Designing a minibinder against bacterial translation initiation factor IF-1

The surface that the binder covers on bacterial IF-1 is a set of strands and neighbouring loops, where basic side chains lie among a leucine, a histidine and a tyrosine. The binder is a 90-residue miniprotein. All the structures and binding outcomes here are computed, and none is measured.

Target sequence: MTEHELRTAKVVKNLPNQLFELELGGGKRVKAHLADEMKLKFTRLLPGEEVKVEISPYDPGRGRIISRL

Starting binder: SIEVVRIKRNFENLGEIPATEIVDEVVRELKELGLDFEPIMPDRAGNALNILARRRGTDELYVLRVYKDGTVEIERLESEDAYVEALAQQ

The predicted pose of the binder on its target:
């Protein structure tokens, strides 16, 4: 385990201001931004793509996308 | 409109210290100075740990930028949407 809970999630849609709506297993929705390394690659995510996301230990509805799967 | 505070702890090896440990120390020390924050999302970036946080008992959102020397930059956000923009300024 890294610093936070890592989950696999599916991109549902883009949100304003470079945020993404993700869906975890069980249907839970999470709002997330891209981690620095993905922003440096100018990563574009499409609905349906799977990502690895770090879930906040303080807010289970918030996350940080660290890689495309 | 960035407030700068120096806390007592420093984080010489900031990248090696768990983010939750840094957040807990920063929140505790800021509370001792009268600044009571609820953390929402830590995010490592560059030479700092960024923390999206809410001032307890309010709807006010902030980014707290924690540096290894114990400097904490405190910037109020107009909304959660502004958080991503604030991160891009490091």
């Amino acid at each position: 385990m890294t610093e936070h809970e890592l989950r696999t999630a599916k991109v549902v849609k883009n949100l304003p201001n470079q945020l993404f709506e993700l869906e975890l297993g069980g249907g839970k929705r999470v709002k997330a931004h891209l981690a620095d390394e993905m922003k440096l690659k100018f990563t574009r995510l499409l609905p349906g793509e799977e990502v690895k996301v770090e879930i906040s230990p303080y807010d289970p509805g918030r996350g940080r996308i660290i890689s495309r799967l | 409109s960035i407030e700068v505070v120096r806390i007592k702890r420093n984080f010489e090896n900031l990248g090696e210290i768990p983010a939750t440990e840094i957040v807990d120390e920063v929140v505790r020390e800021l509370k001792e100075l009268g600044l009571d924050f609820e953390p929402i999302m830590p995010d490592r970036a560059g030479n700092a740990l960024n923390i999206l946080a809410r001032r307890r008992g309010t709807d006010e959102l902030y980014v707290l930028r924690v540096y290894k020397d114990g400097t904490v930059e405190i910037e109020r956000l107009e909304s959660e949407d502004a958080y991503v923009e604030a991160l891009a300024q490091q």

At the start, the binder's first helix rests against target loop residues Pro57 and Tyr58. Its second strand runs past that loop and target Arg62 and Arg64, while its second helix covers the area around target Asn17, Leu19 and Lys31. Each variant is made from the template, the best design so far, and compared with it. Every replacement is in the binder.

1. If the binder carried Ala19 to Gly, Glu80 to Ile and Asp81 to Lys, would its binding get stronger? No, it is predicted to weaken, and the template stays. In the template, Ala19 grazes target Glu3 and His4, Glu80 forms salt bridges with target Lys31 and Arg62, and Asp81 hydrogen-bonds to target Asn17. The variant cannot be placed reliably on the target, and no single replacement can be blamed.

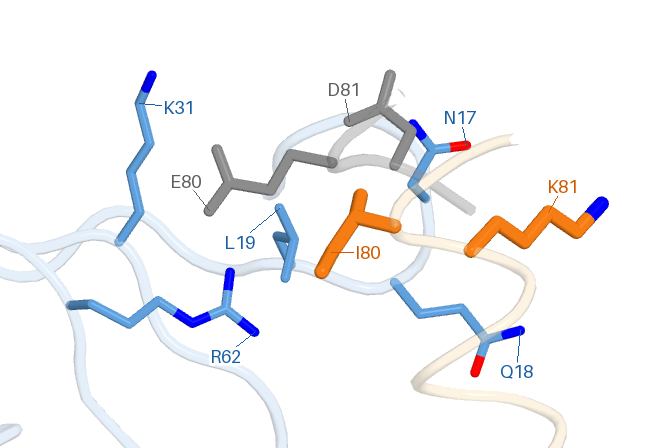
Glu80 to Ile and Asp81 to Lys, with old side chains in gray, new ones in orange, and target residues including Asn17, Lys31 and Arg62 in blue. In every panel, a dashed line is a polar contact in that particular model; a bond that most other predictions lack is treated as absent in the text.

2. Is Ala19 to Met positive, negative or null for affinity? Null, by prediction, so it is not kept. Alanine at this first-helix position only brushes target Glu3 and His4, and methionine finds no lasting partner, although binder Val84 picks up target His33.

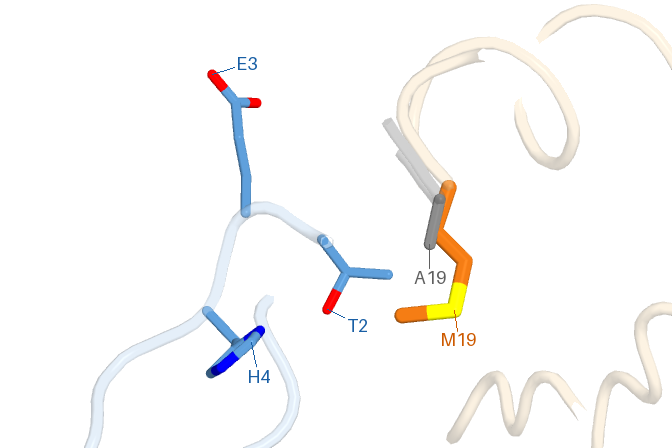
Ala19 to Met, near target Thr2, Glu3 and His4.

3. What is the binding consequence of Pro42 to Lys, Arg44 to Gln and Glu80 to Tyr? Reduced binding is predicted, and the set is dropped. On the template's second strand, Pro42 lies against target Tyr58 and Arg44 pairs with target Glu3, while Glu80 holds its salt bridges from the second helix. The variant has no dependable bound arrangement, and the cost could arise at any of these sites.

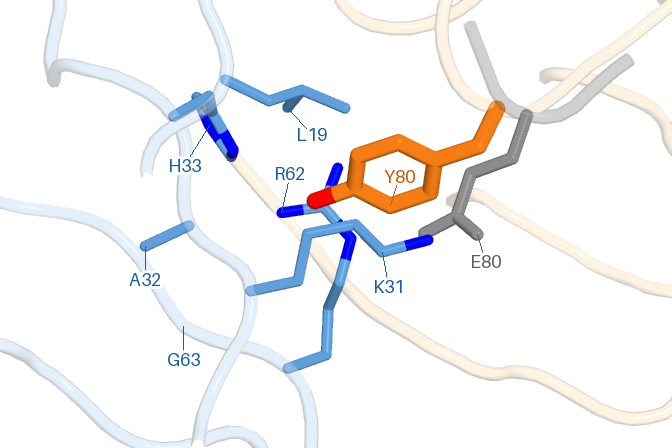
Glu80 to Tyr, laid onto the earlier design's pose, near target Leu19, Lys31, His33 and Arg62.

4. Before I order Glu80 to Phe, does it hurt binding? Yes, modelled binding suffers, so glutamate stays. Phenylalanine cannot pair with target Lys31 and Arg62 as the acid does, and the binder's placement becomes uncertain. Either the lost charge or the bulky ring could be responsible.

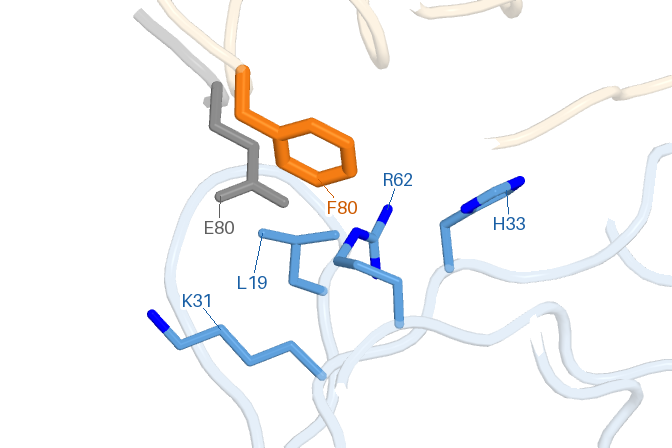
Glu80 to Phe, with target Leu19, Lys31, His33 and Arg62.

5. Is Ile17 to Arg an upgrade? No, more of a sidegrade in predicted binding, and the template is unchanged. Neither side chain keeps in touch with the target from this binder loop. Elsewhere, binder Glu80 loses its close packing against target Lys31 at no evident cost.

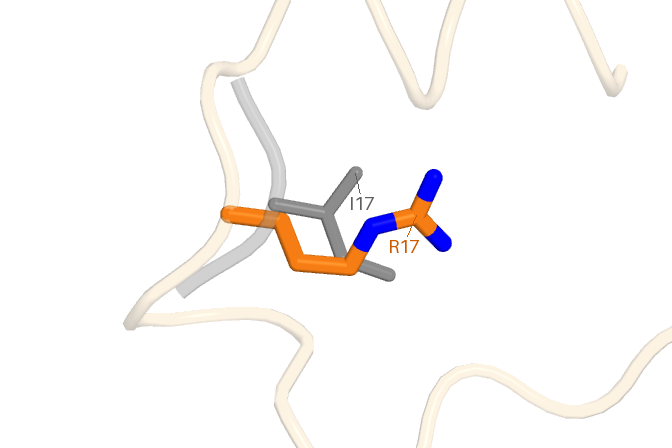
Ile17 to Arg, with no target residue close enough to draw.

6. If the binder carried Val23 to Ser, would it bind more strongly? No, binding is expected to stay about the same, and valine remains. Valine, on the first helix, leans on target Tyr58, whereas serine hydrogen-bonds to it. The polar contact seems to make up for the nonpolar one.

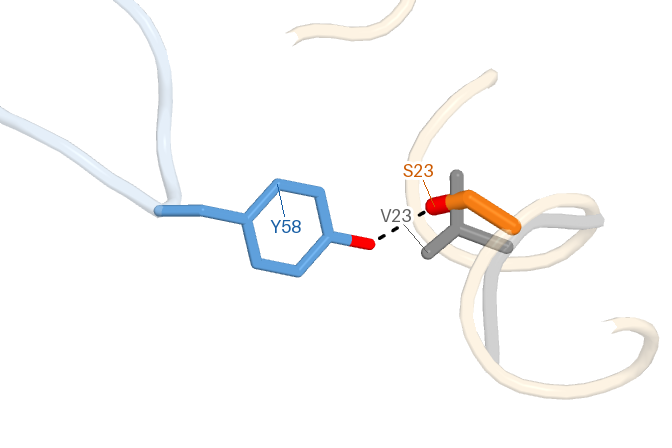
Val23 to Ser, beside target Tyr58.

7. How does Glu80 to Lys rate for affinity? Most likely null, the prediction says, and it is not adopted. Lysine gives up the salt bridges to target Lys31 and Arg62 and makes no stable contact in return. Those bridges therefore look dispensable, which suggests that phenylalanine's trouble comes from its rigid, nonpolar bulk.

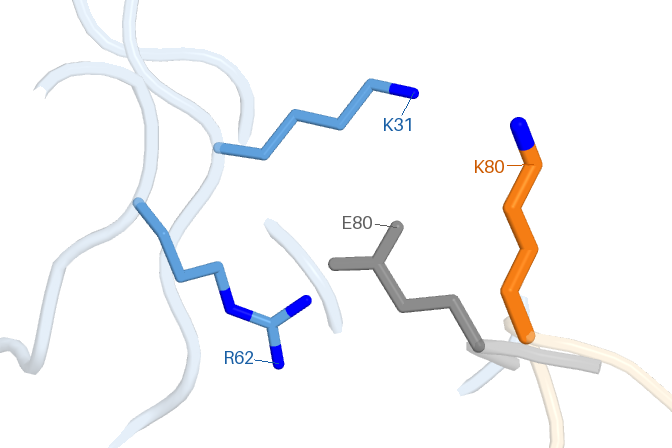
Glu80 to Lys, with target Lys31 and Arg62.

8. What does Asp81 to Glu mean for binding? Enhanced binding is predicted, and this variant becomes the template. Aspartate touches and hydrogen-bonds to target Asn17. Glutamate, one carbon longer, loses that bond but lies against both Asn17 and target Leu19, so the extra reach plausibly helps. Binder Ile40 also gains target Arg62 and binder Val84 gains target His33, while binder Asp43 loses its packing against target Arg64.

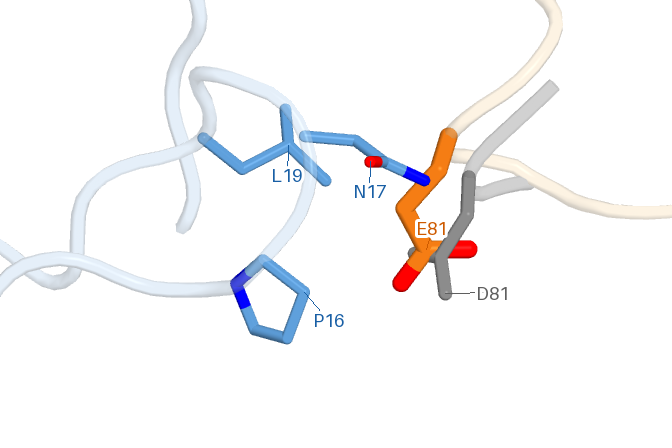
Asp81 to Glu, with target Pro16, Asn17 and Leu19.

9. Before Val23 to Ala goes on the order sheet, does it hurt? Yes, predicted binding suffers, and valine is retained. Alanine still touches target Tyr58, while binder Val84 loses target His33 and binder Asp43 settles back against target Arg64. Alanine may fall short because it offers the tyrosine neither valine's surface nor serine's hydroxyl.

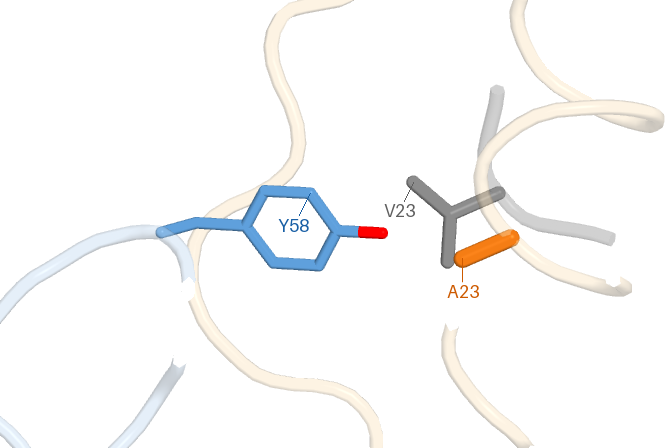
Val23 to Ala, beside target Tyr58.

10. Is the combination of Arg44 to His, Glu80 to Met and Leu87 to Met an upgrade? No, it is a large predicted downgrade and is discarded. It removes the charges that pair Arg44 with target Glu3 and Glu80 with target Lys31 and Arg62, and alters a second-helix leucine that just reaches target His33. No trustworthy complex emerges to show which replacement matters.

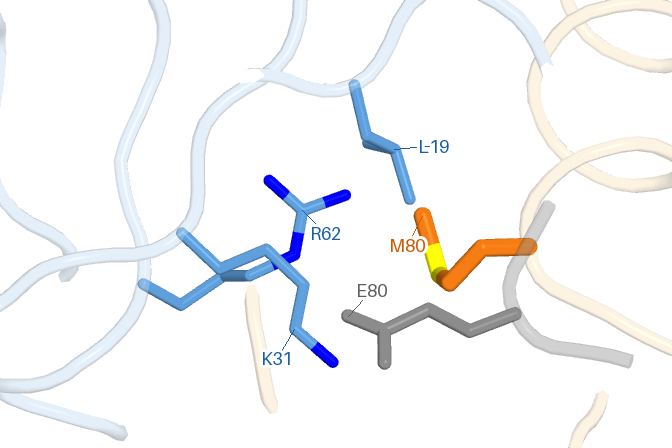
Glu80 to Met, laid onto the earlier design's pose, near target Leu19, Lys31 and Arg62.

11. With Val84 to Gln, would binding get stronger? No, it is computed to weaken, so the template stands. From the second helix, valine touches target Gln18, Leu19 and His33. Glutamine keeps only His33 of these and hydrogen-bonds to target Lys39, while binder Glu81 adds a backbone hydrogen bond to target Asn17. The new bonds apparently do not repay the loss of compact nonpolar packing.

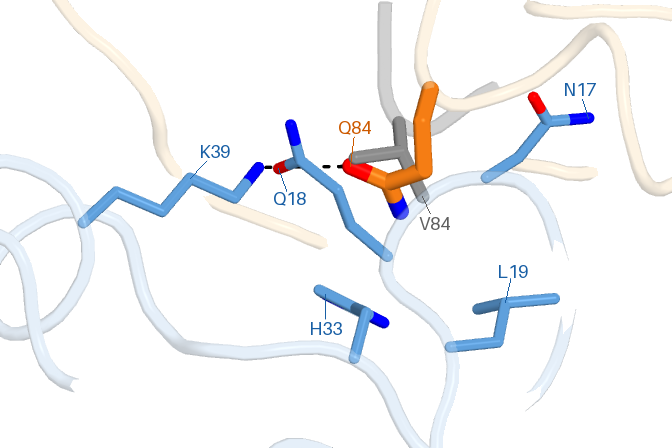
Val84 to Gln, with target Gln18, Leu19, His33 and Lys39.

12. Is Glu80 to Tyr on its own positive, negative or null? Negative for predicted affinity, and it is left behind. Tyrosine trades the salt bridges for contact with target Leu19, Lys31 and Arg62 and a hydrogen bond to target His33. These contacts do not explain the decline, though it matches phenylalanine's and suggests that a ring suits this position poorly.

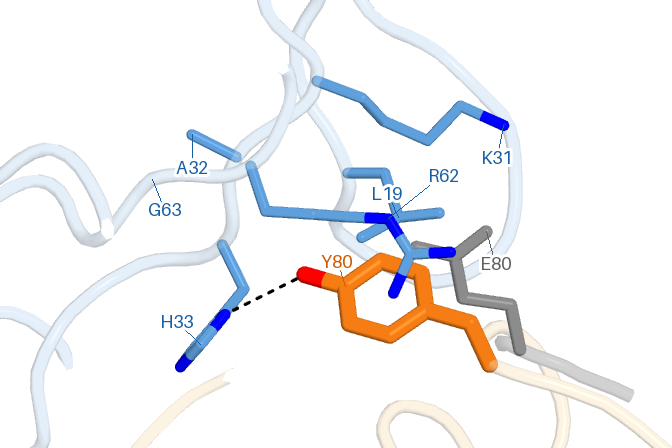
Glu80 to Tyr, with target Leu19, Lys31, His33 and Arg62.

13. How would you sum up Val23 to Met? Greatly reduced binding is predicted, and valine stays. Where valine sits against target Tyr58, methionine leaves the binder without a well-defined position. The space beside the tyrosine probably cannot take a long side chain.

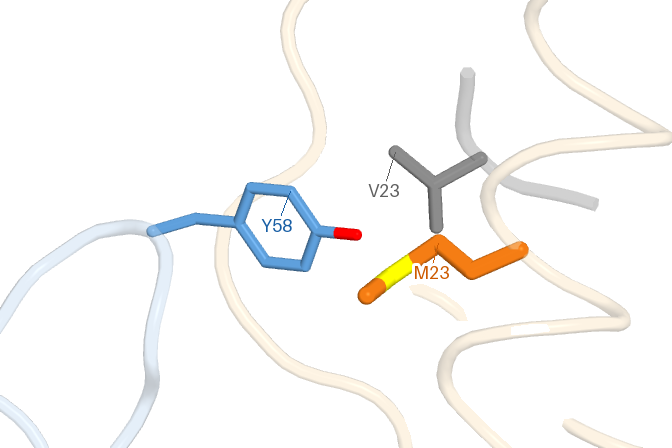
Val23 to Met, beside target Tyr58.

14. Before I order Glu81 to Pro, will it harm binding? Yes, binding is expected to suffer, so it is not taken forward. Proline keeps target Asn17 but misses Leu19. Binder Ile40 also loses target Arg62, and binder Val84 loses target His33. The contacts that arrived with glutamate are thus undone, supporting the idea that reach matters here.

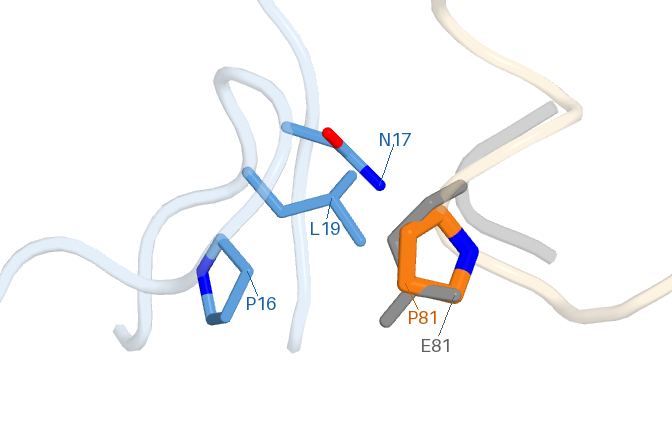
Glu81 to Pro, with target Pro16, Asn17 and Leu19.

15. Is Asn50 to Met an upgrade? Yes, a large one in predicted binding, and it joins Glu81 in the new template. Neither residue makes steady contact with the target from this third-strand position, so the effect appears indirect. Backbone hydrogen bonds form between binder Thr20 and target Tyr58 and between binder Pro42 and target Arg64, and binder Asp43 again lies against that arginine. Binder Arg44 loses its salt bridge to target Glu3, and binder Val84 loses target His33. Methionine may improve the binder's own packing and so adjust how it sits.

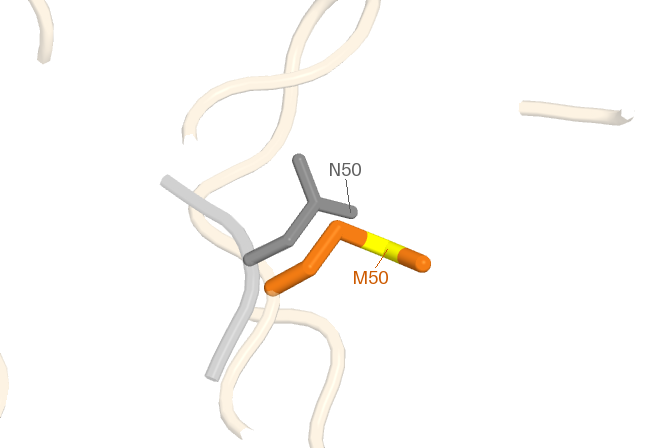
Asn50 to Met, with no target residue near enough to show.

16. If the binder carried Ala19 to Asn, Thr20 to Ala and Asp43 to Gln, would it bind more tightly? No, it is predicted to bind far more weakly, and the template holds. There, Ala19 and Thr20 make backbone hydrogen bonds to target Glu3, and Thr20 also engages target Pro57 and Tyr58. Binder Asp43 hydrogen-bonds to target His33 and forms a salt bridge with target Arg64. Losing the threonine's packing or the aspartate's charge could be costly, but the variant has no reliable placement and neither is tested alone.

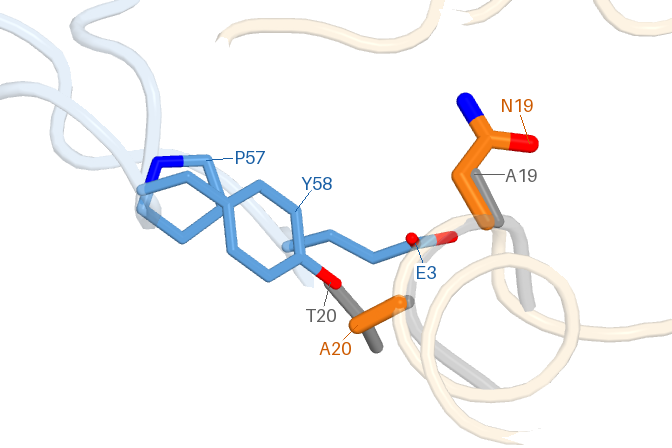
Thr20 to Ala and Ala19 to Asn, laid onto the earlier design's pose, near target Glu3, Pro57 and Tyr58.

17. How do Ala19 to Met, Ala48 to Leu and Glu81 to Tyr rate together? Positive for predicted affinity, and all three enter the template. Tyrosine covers target Pro16, Asn17 and Leu19, as glutamate does by this stage, and adds a backbone hydrogen bond to Asn17. Met19 gives up the backbone bond to target Glu3 and skims target His4 and Arg64, while position 48, on the third strand, has no lasting target contact before or after. Binder Glu80 gains packing against target Leu19 and Lys31 but loses its bridge to Arg62. Tyrosine is the most directly engaged of the three, yet the credit belongs to the set.

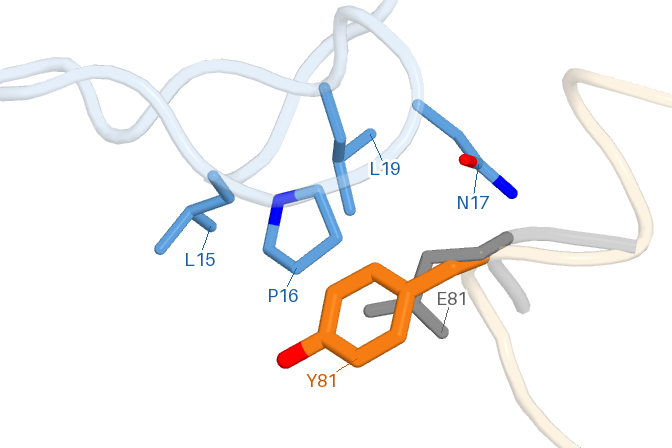
Glu81 to Tyr, with target Leu15, Pro16, Asn17 and Leu19.

18. What is the binding consequence of Ile40 to Glu? Sharply reduced binding is predicted, and isoleucine is kept. This second-strand residue makes a backbone hydrogen bond to target Ser56 and rests against target Asp59 and Arg62. With glutamate, no convincing complex is modelled. Despite the nearby arginine, an acid may be repelled by Asp59, and it also suits a strand less well than branched isoleucine.

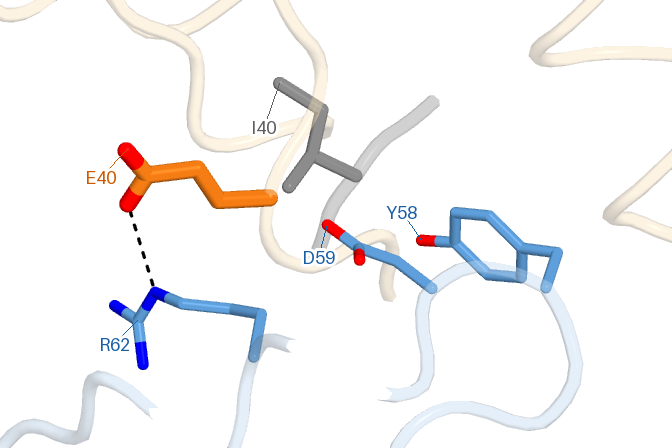
Ile40 to Glu, with target Tyr58, Asp59 and Arg62.

The best design overall is variant 17, which is predicted to bind far better than the start and has a confidently modelled interface. It carries Ala19 to Met, Ala48 to Leu, Asn50 to Met and Asp81 to Tyr, the last by way of glutamate.

Final binder: SIEVVRIKRNFENLGEIPMTEIVDEVVRELKELGLDFEPIMPDRAGNLLMILARRRGTDELYVLRVYKDGTVEIERLESEYAYVEALAQQ

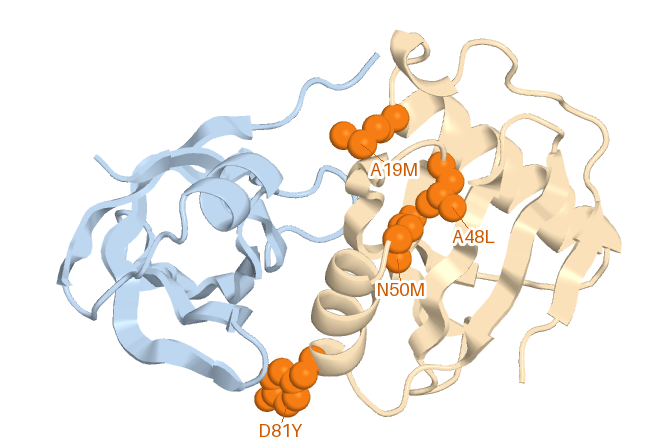
The whole final complex, with the target in pale blue, the binder in pale orange and the side chains that differ from the start as orange spheres.

The predictions favor a binder that surrounds target Tyr58, here with Thr20, Val23, Asp24, Pro39 and Pro42. Binder position 23 does best with a small side chain that can pack or hydrogen-bond, as valine and serine do. Along the second strand, the favored design keeps nonpolar Ile40 and Met41 against target Arg62, and acidic Asp43 against target His33 and Arg64, though only Ile40 is tested alone.

On the binder's second helix, the predictions favor compact, nonpolar Val84 and a residue at 81 that reaches target Leu19, either glutamate or, with its companion replacements, tyrosine. Position 80 accepts a flexible side chain of either charge, and methionine at 50 is strongly favored even without a target contact. The things to avoid in the binder are aromatic rings at 80, alanine or methionine at 23, glutamate at 40, proline at 81 and glutamine at 84.